# Sequence variants of a minibinder against the PI3K p110α adaptor-binding domain

The starting design was a 93-residue minibinder whose β-strands lay against the adaptor-binding domain (ABD) of human phosphatidylinositol 4,5-bisphosphate 3-kinase catalytic subunit alpha.

Target sequence: MPPRILVECLLPNGMIVTLECLREATLITIKHELFKEARKYPLHQLLQDESSYIFVSVTQEAEREEFFDETRRLCDLRLFQPFLKVIEPV

Starting design: PRVTVKLTDLVPKDDLKLKGPRIVRLDNGRLIIEQMRQKRIGNNWRLIIFARLIVKKKDGTIVEVKDFFEFEIPESEIRAKRVTVTLDFELPQ

Folding the sequences together gives this model.
């Protein structure tokens, strides 16, 4: 994995925001930067506070995984592709 | 919006392996099936699709969305070459 990678993030309002992330960035950091970037757009008004959400994606093992442990690093998730979807957990 | 695709027309082999992105043309844009992963689980296949939808709205703006979708498909439907899926994208606005 290169030191900096582009991660496409899907927000619940339908927005796609692309972030340039360090490979060792934690999900906490990525989520904070994502919501900070999203505030630049009017549709951010439909979003709750970032603490209401988690990331979900697909692993190299073809498993949908909801990432409740937000201290994990991007490089350790073993994502199938660099794509994170924001959901409200059940 | 919902986009329905007959996957067996795009990947005619019964293993549903994608050898590169596939473009499905639409009246107002295109669907790009970027990646597919499949895993046999008992008598079913779990299929995960990463897809991108690019559409031109009536006001002329071009909207691009991307998502992943998960399906469970009975092996009998794969053998019958009747694998059709509906991808339901959330557009911004």
């Amino acid at each position: 994995m290169p030191p900096r990678i582009l991660v496409e993030c899907l927000l619940p309002n339908g927005m796609i925001v692309t972030l340039e992330c360090l490979r060792e960035a934690t999900l906490i950091t990525i989520k904070h930067e994502l919501f900070k970037e999203a505030r630049k757009y009017p549709l951010h008004q439909l979003l709750q506070d970032e603490s209401s959400y988690i990331f979900v994606s697909v692993t190299q093992e073809a498993e949908r995984e909801e990432f409740f442990d937000e201290t994990r690093r991007l490089c350790d998730l073993r994502l199938f592709q660099p794509f994170l979807k924001v959901i409200e957990p059940v | 919006p919902r986009v329905t695709v007959k996957l067996t027309d795009l990947v005619p082999k019964d293993d549903l392996k994608l050898k590169g992105p596939r473009i499905v043309r639409l009246d107002n844009g295109r669907l790009i099936i970027e990646q597919m992963r499949q895993k046999r689980i008992g008598n079913n296949w779990r299929l995960i699709i990463f897809a991108r939808l690019i559409v031109k709205k009536k006001d002329g703006t071009i909207v691009e969305v991307k998502d992943f979708f998960e399906f469970e498909i009975p092996e009998s439907e794969i053998r019958a070459k009747r694998v059709t899926v509906t991808l339901d994208f959330e557009l911004p606005q």

Binder Ile48, Phe50 and Phe68 covered a hydrophobic patch around target Val58, Phe80 and Phe83. Salt bridges joined binder Arg52 and Lys66 to target Glu8, binder Lys39 and Arg46 to target Glu63, and binder Asp67 to target Lys85.

All structures and binding effects were computed rather than measured, and may be mistaken. Each mutant was made from and compared with the best binder so far, called the parent sequence.

## 1. Arg46Met

Arg46Met was expected to leave the complex about as strong as before. Methionine gave up a salt bridge to target Glu63 and a hydrogen bond to the target's Ala62 backbone. Binder Lys39 also paired with that glutamate, perhaps making the arginine dispensable. The edit was not kept.

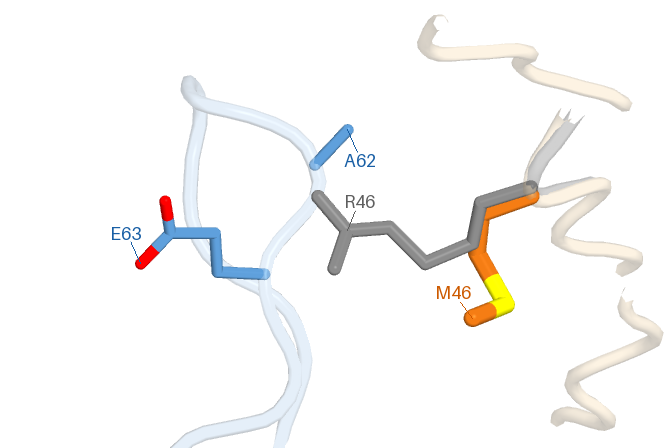
Arg46Met, with the old side chain gray, the new one orange, and target Ala62 and Glu63 blue. Dashes in these pictures mark polar contacts in a single prediction; the text goes by what most predictions agree on, which may be fewer bonds.

## 2. Lys6Asn, Arg37Lys, Glu90Asn

After Lys6Asn, Arg37Lys and Glu90Asn, the binder was predicted to hold the target more tightly, and became the parent sequence. Binder Asn90 hydrogen-bonded to the backbone of target Pro12, which glutamate had only grazed. Binder position 37 kept its contacts and position 6 had none, so the new bond was a plausible cause, though not isolated.

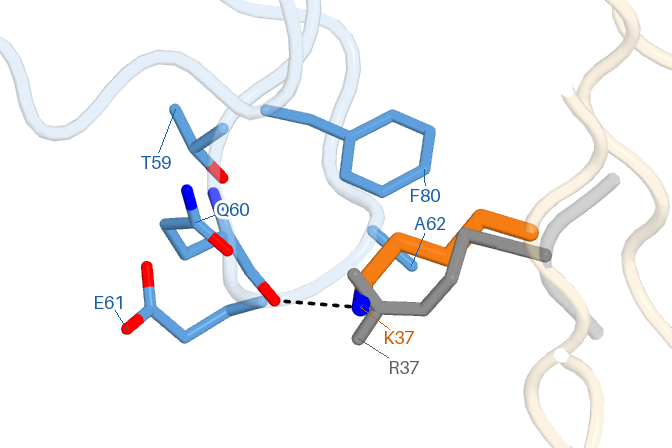
Arg37Lys beside target Gln60, Ala62 and Phe80.

## 3. Asp15Glu, Val65Thr

With Asp15Glu and Val65Thr installed, the mutant was modelled as a slightly superior binder, and both edits were carried forward. Threonine, shaped like valine but bearing a hydroxyl, turned a glancing contact into a hydrogen bond to the target's Gly14 backbone. Binder position 15 stayed off the interface, although its contribution was not tested separately.

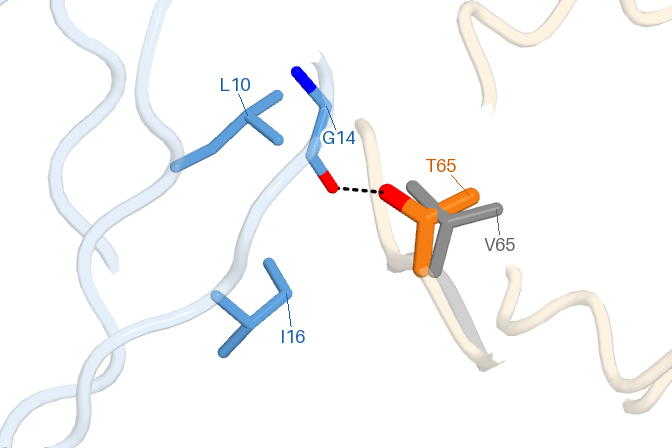
Val65Thr beside target Leu10, Gly14 and Ile16.

## 4. Lys17Val

Lys17Val slightly improved predicted affinity and entered the parent sequence. Lysine had made no lasting contact, whereas valine rested against target Phe80, a suitable partner for a small hydrophobic group. Binder Lys39 also gained a hydrogen bond to the target's Glu61 backbone.

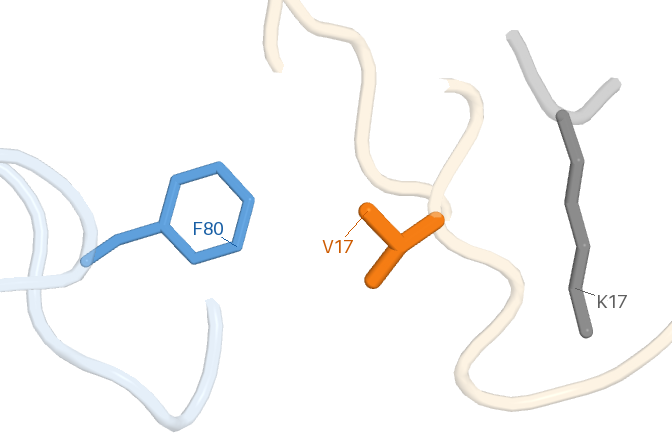
Lys17Val beside target Phe80, with the old binder laid onto the new pose.

## 5. Asn90Arg

Following Asn90Arg, computed affinity decreased slightly, and asparagine was retained. Arginine kept the bond to target Pro12 and added packing against target Asn13 and Gly14. Losses elsewhere, including the bond from binder Lys37 to target Gln60, may have offset these gains.

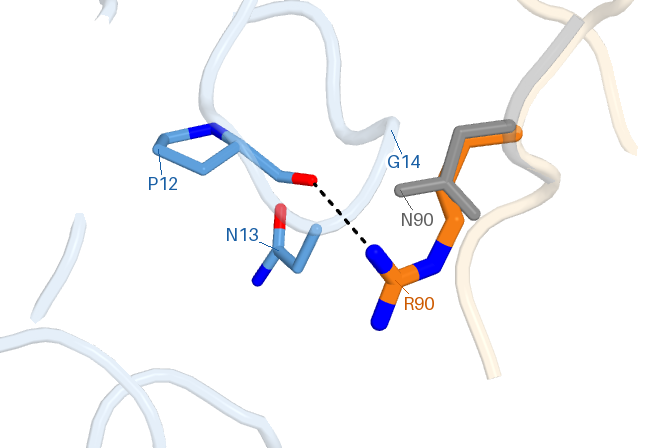
Asn90Arg beside target Pro12, Asn13 and Gly14.

## 6. Thr65Val, Asn90Glu

Against the parent sequence, Thr65Val with Asn90Glu was predicted to lose heavily on binding. These reversions removed the hydrogen bonds to the backbone of target Gly14 and Pro12, suggesting that polar anchors on this stretch mattered, at least together.

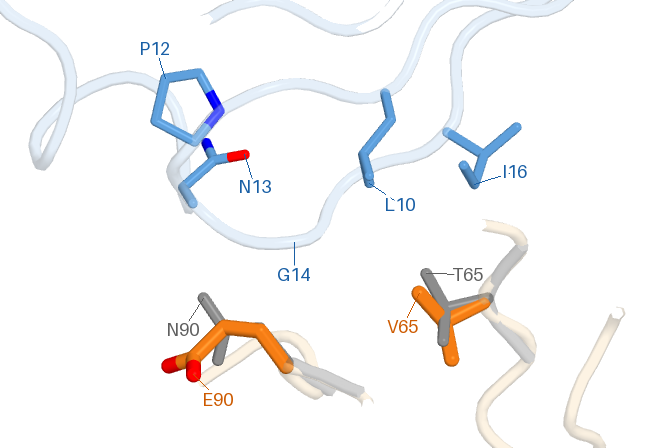
Thr65Val and Asn90Glu near target Pro12, Gly14 and Ile16.

## 7. Thr65Lys

Thr65Lys was expected to weaken the complex. Lysine lost the bond to target Gly14 and merely brushed target Ile16. Its long, flexible chain probably could not place a donor where threonine had.

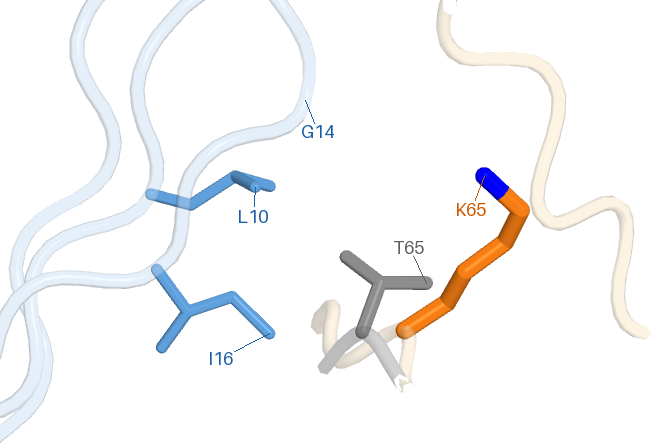
Thr65Lys beside target Leu10, Gly14 and Ile16.

## 8. Lys66Ile, Pro92Tyr

After Lys66Ile and Pro92Tyr, the modelled binder held the target far more loosely. Isoleucine still packed against target Ile16 and Phe83, but forfeited the salt bridge to target Glu8 and the hydrogen bond to target Gln81. Tyrosine shifted the loop's contacts toward target Pro12 and Asn13, and binder Thr65 lost its bond. Either edit could have been responsible.

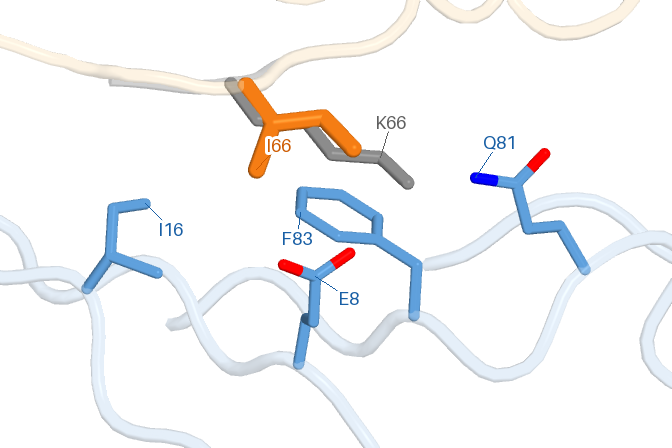
Lys66Ile among target Glu8, Ile16, Gln81 and Phe83.

## 9. Lys37Arg, Asn90Arg

With Lys37Arg and Asn90Arg, the mutant was predicted to be a slightly inferior binder. Binder Arg37 made the same contacts as lysine, and binder Arg90 again added packing against target Asn13 and Gly14. The resemblance to Asn90Arg alone suggested that either basic residue suited position 37.

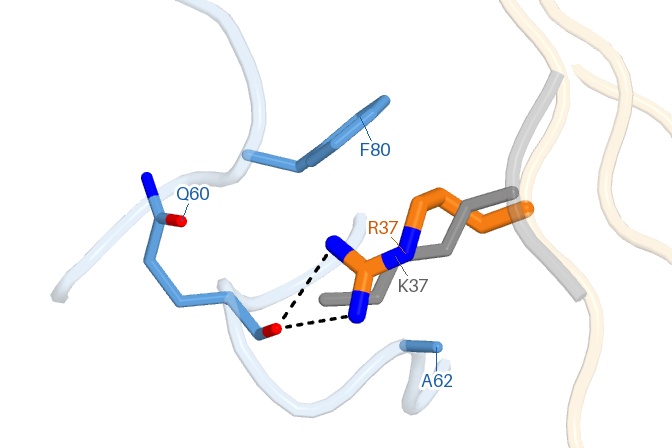
Lys37Arg beside target Gln60, Ala62 and Phe80.

## 10. Val17Leu, Pro92Arg

Val17Leu with Pro92Arg worsened predicted affinity. Leucine did not keep valine's contact with target Phe80, while arginine traded proline's packing against target Gly14 and Met15 for marginal contacts. Removing proline may also have loosened the binder's loop, but the edits were not separated.

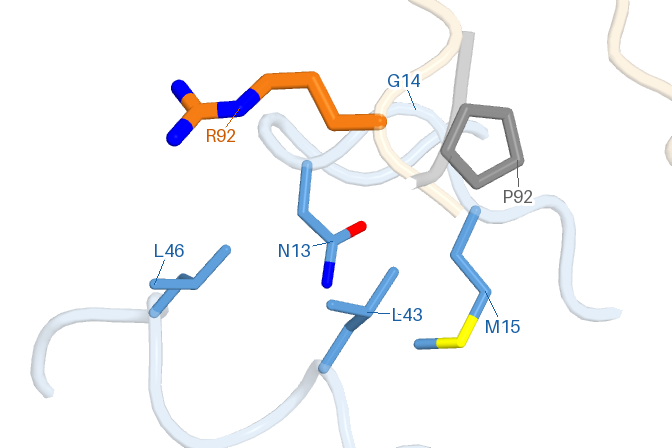
Pro92Arg near target Asn13, Gly14, Met15, Leu43 and Leu46.

## 11. Pro1Gln, Gln35Gly, Asn90Ile

Following Pro1Gln, Gln35Gly and Asn90Ile, computed affinity was roughly maintained, and the parent sequence stood. Binder position 1 made no contact, while positions 35 and 90 lost hydrogen bonds to target Gln81 and Pro12, respectively. A new backbone bond from binder Glu34 to target Gln81 may have partly compensated.

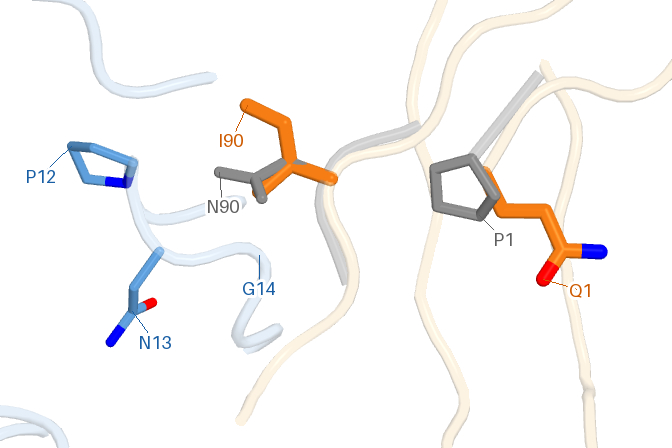
Asn90Ile and Pro1Gln, shown with target Pro12, Asn13 and Gly14.

## 12. Arg25Pro, Lys37Pro, Ile62Glu

Against the parent sequence, Arg25Pro, Lys37Pro and Ile62Glu gave a predicted tie on binding and were not kept. Binder Pro37 still touched target Phe80 but lost target Gln60 and Ala62, suggesting that those contacts were expendable. The other two positions lay outside the interface.

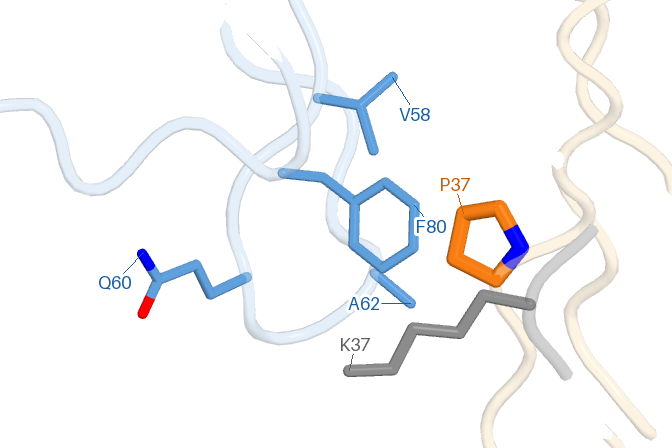
Lys37Pro near target Val58, Gln60, Ala62 and Phe80.

## 13. Pro1Gln, Val17Ile

Pro1Gln with Val17Ile was expected to weaken the complex. Binder position 1 again touched nothing, and isoleucine, like leucine, lost target Phe80. Larger side chains may have fitted poorly, although that contact also vanished in mutants that tied.

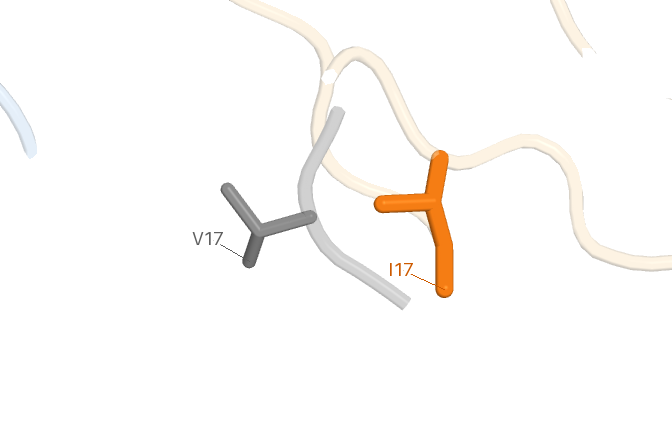
Val17Ile, with the old binder laid onto the new pose and no target residue close enough to draw.

## 14. Phe50Thr, Arg52Lys, Asp67Leu

After Phe50Thr, Arg52Lys and Asp67Leu, the binder was predicted to hold on far more loosely. The original residues had covered the hydrophobic patch and formed salt bridges to target Glu8 and Lys85. The mutant could not be placed reliably, so its contacts were unknown; losing an aromatic ring and an acidic partner together was a plausible cause.

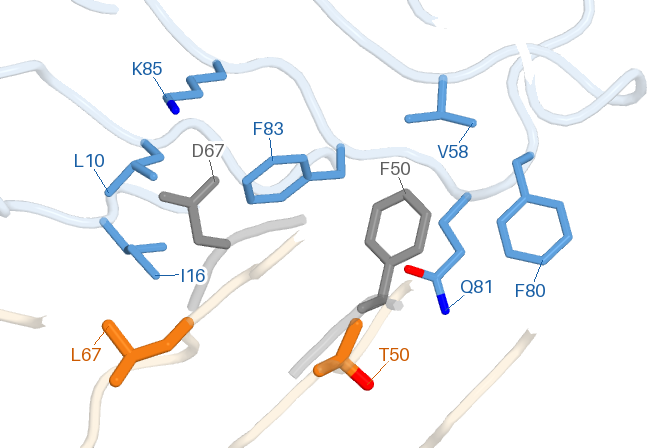
Phe50Thr and Asp67Leu, shown with target Leu10, Val58, Phe80, Phe83 and Lys85.

## 15. Gln35Ser, Phe68Val, Asn90Val

With Gln35Ser, Phe68Val and Asn90Val installed, the mutant was modelled as an inferior binder. Phenylalanine had spanned target Val56, Ser57, Val58, Arg64, Phe83 and Lys85, of which valine reached only Phe83. Reduced burial probably contributed, but the accompanying edits also removed bonds to target Gln81 and Pro12.

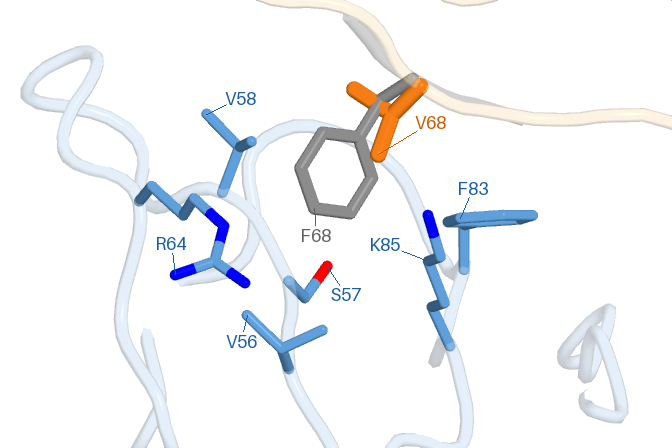
Phe68Val among target Val56, Val58, Arg64, Phe83 and Lys85.

## 16. Arg52Asn, Thr65Gln, Asn90His

Arg52Asn, Thr65Gln and Asn90His greatly worsened predicted affinity. Glutamine preserved the bond to target Gly14, but the neutral asparagine lost the salt bridge to target Glu8, and histidine lost the bond to target Pro12. Those losses may have acted together.

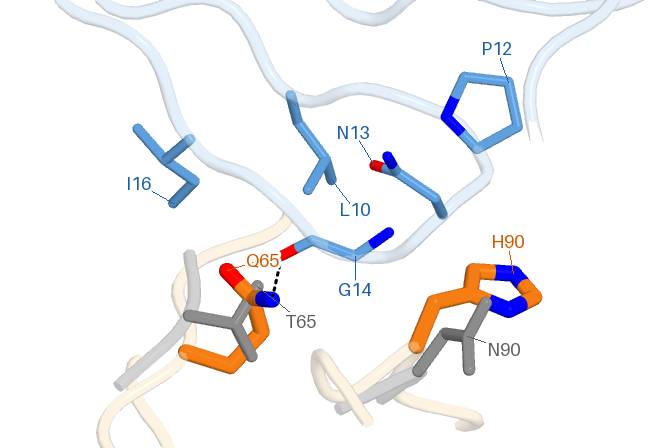
Thr65Gln and Asn90His near target Pro12, Gly14 and Ile16.

## 17. Asn90Asp, Leu91Gln

Following Asn90Asp and Leu91Gln, computed affinity decreased. Aspartate, lacking asparagine's amide donor, lay against target Asn13 without bonding to target Pro12, which may explain part of the decline. Binder position 91 only skimmed target Asn13 in either form.

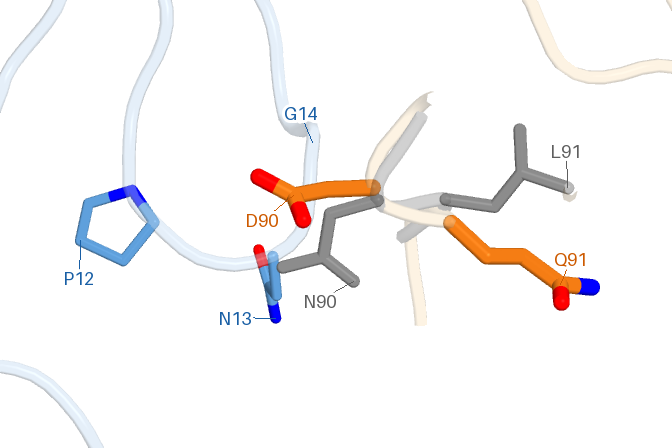
Asn90Asp and Leu91Gln beside target Pro12, Asn13 and Gly14.

## The final design and the target's preferences

Mutant 4 was the best overall and was predicted to bind far better than the starting design. It carried Lys6Asn, Asp15Glu, Lys17Val, Arg37Lys, Val65Thr and Glu90Asn.

Final sequence: PRVTVNLTDLVPKDELVLKGPRIVRLDNGRLIIEQMKQKRIGNNWRLIIFARLIVKKKDGTIVETKDFFEFEIPESEIRAKRVTVTLDFNLPQ

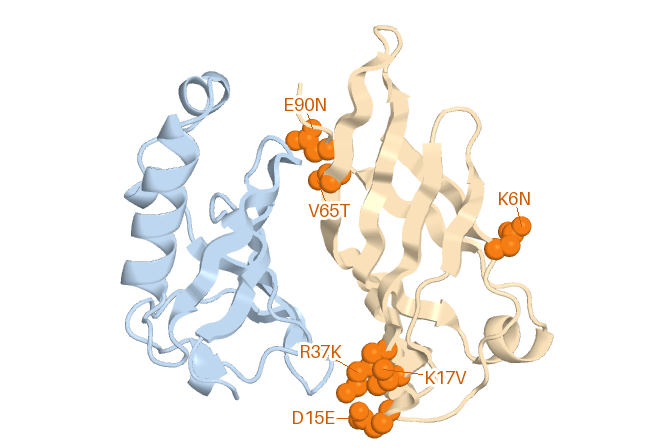
The final complex, with the target pale blue, the binder pale orange and side chains that differ from the start as orange spheres.

The predictions favored a hydrophobic center, with binder Phe50 and Phe68 over target Val58 and Phe83, bordered by complementary charges: binder Arg52 and Lys66 for target Glu8, and binder Asp67 for target Lys85. Evidence for these positions came only from combined edits.

They also favored short, neutral hydrogen-bond donors, binder Thr65 and Asn90, facing the target backbone at Gly14 and Pro12, with binder Pro92 alongside and a compact binder Val17 near target Phe80. Binder positions 37 and 46 were more tolerant.

The predictions argued against shrinking the central aromatics, neutralizing the partners of target Glu8 and Lys85, enlarging binder Val17, or placing charged side chains at binder positions 65 and 90.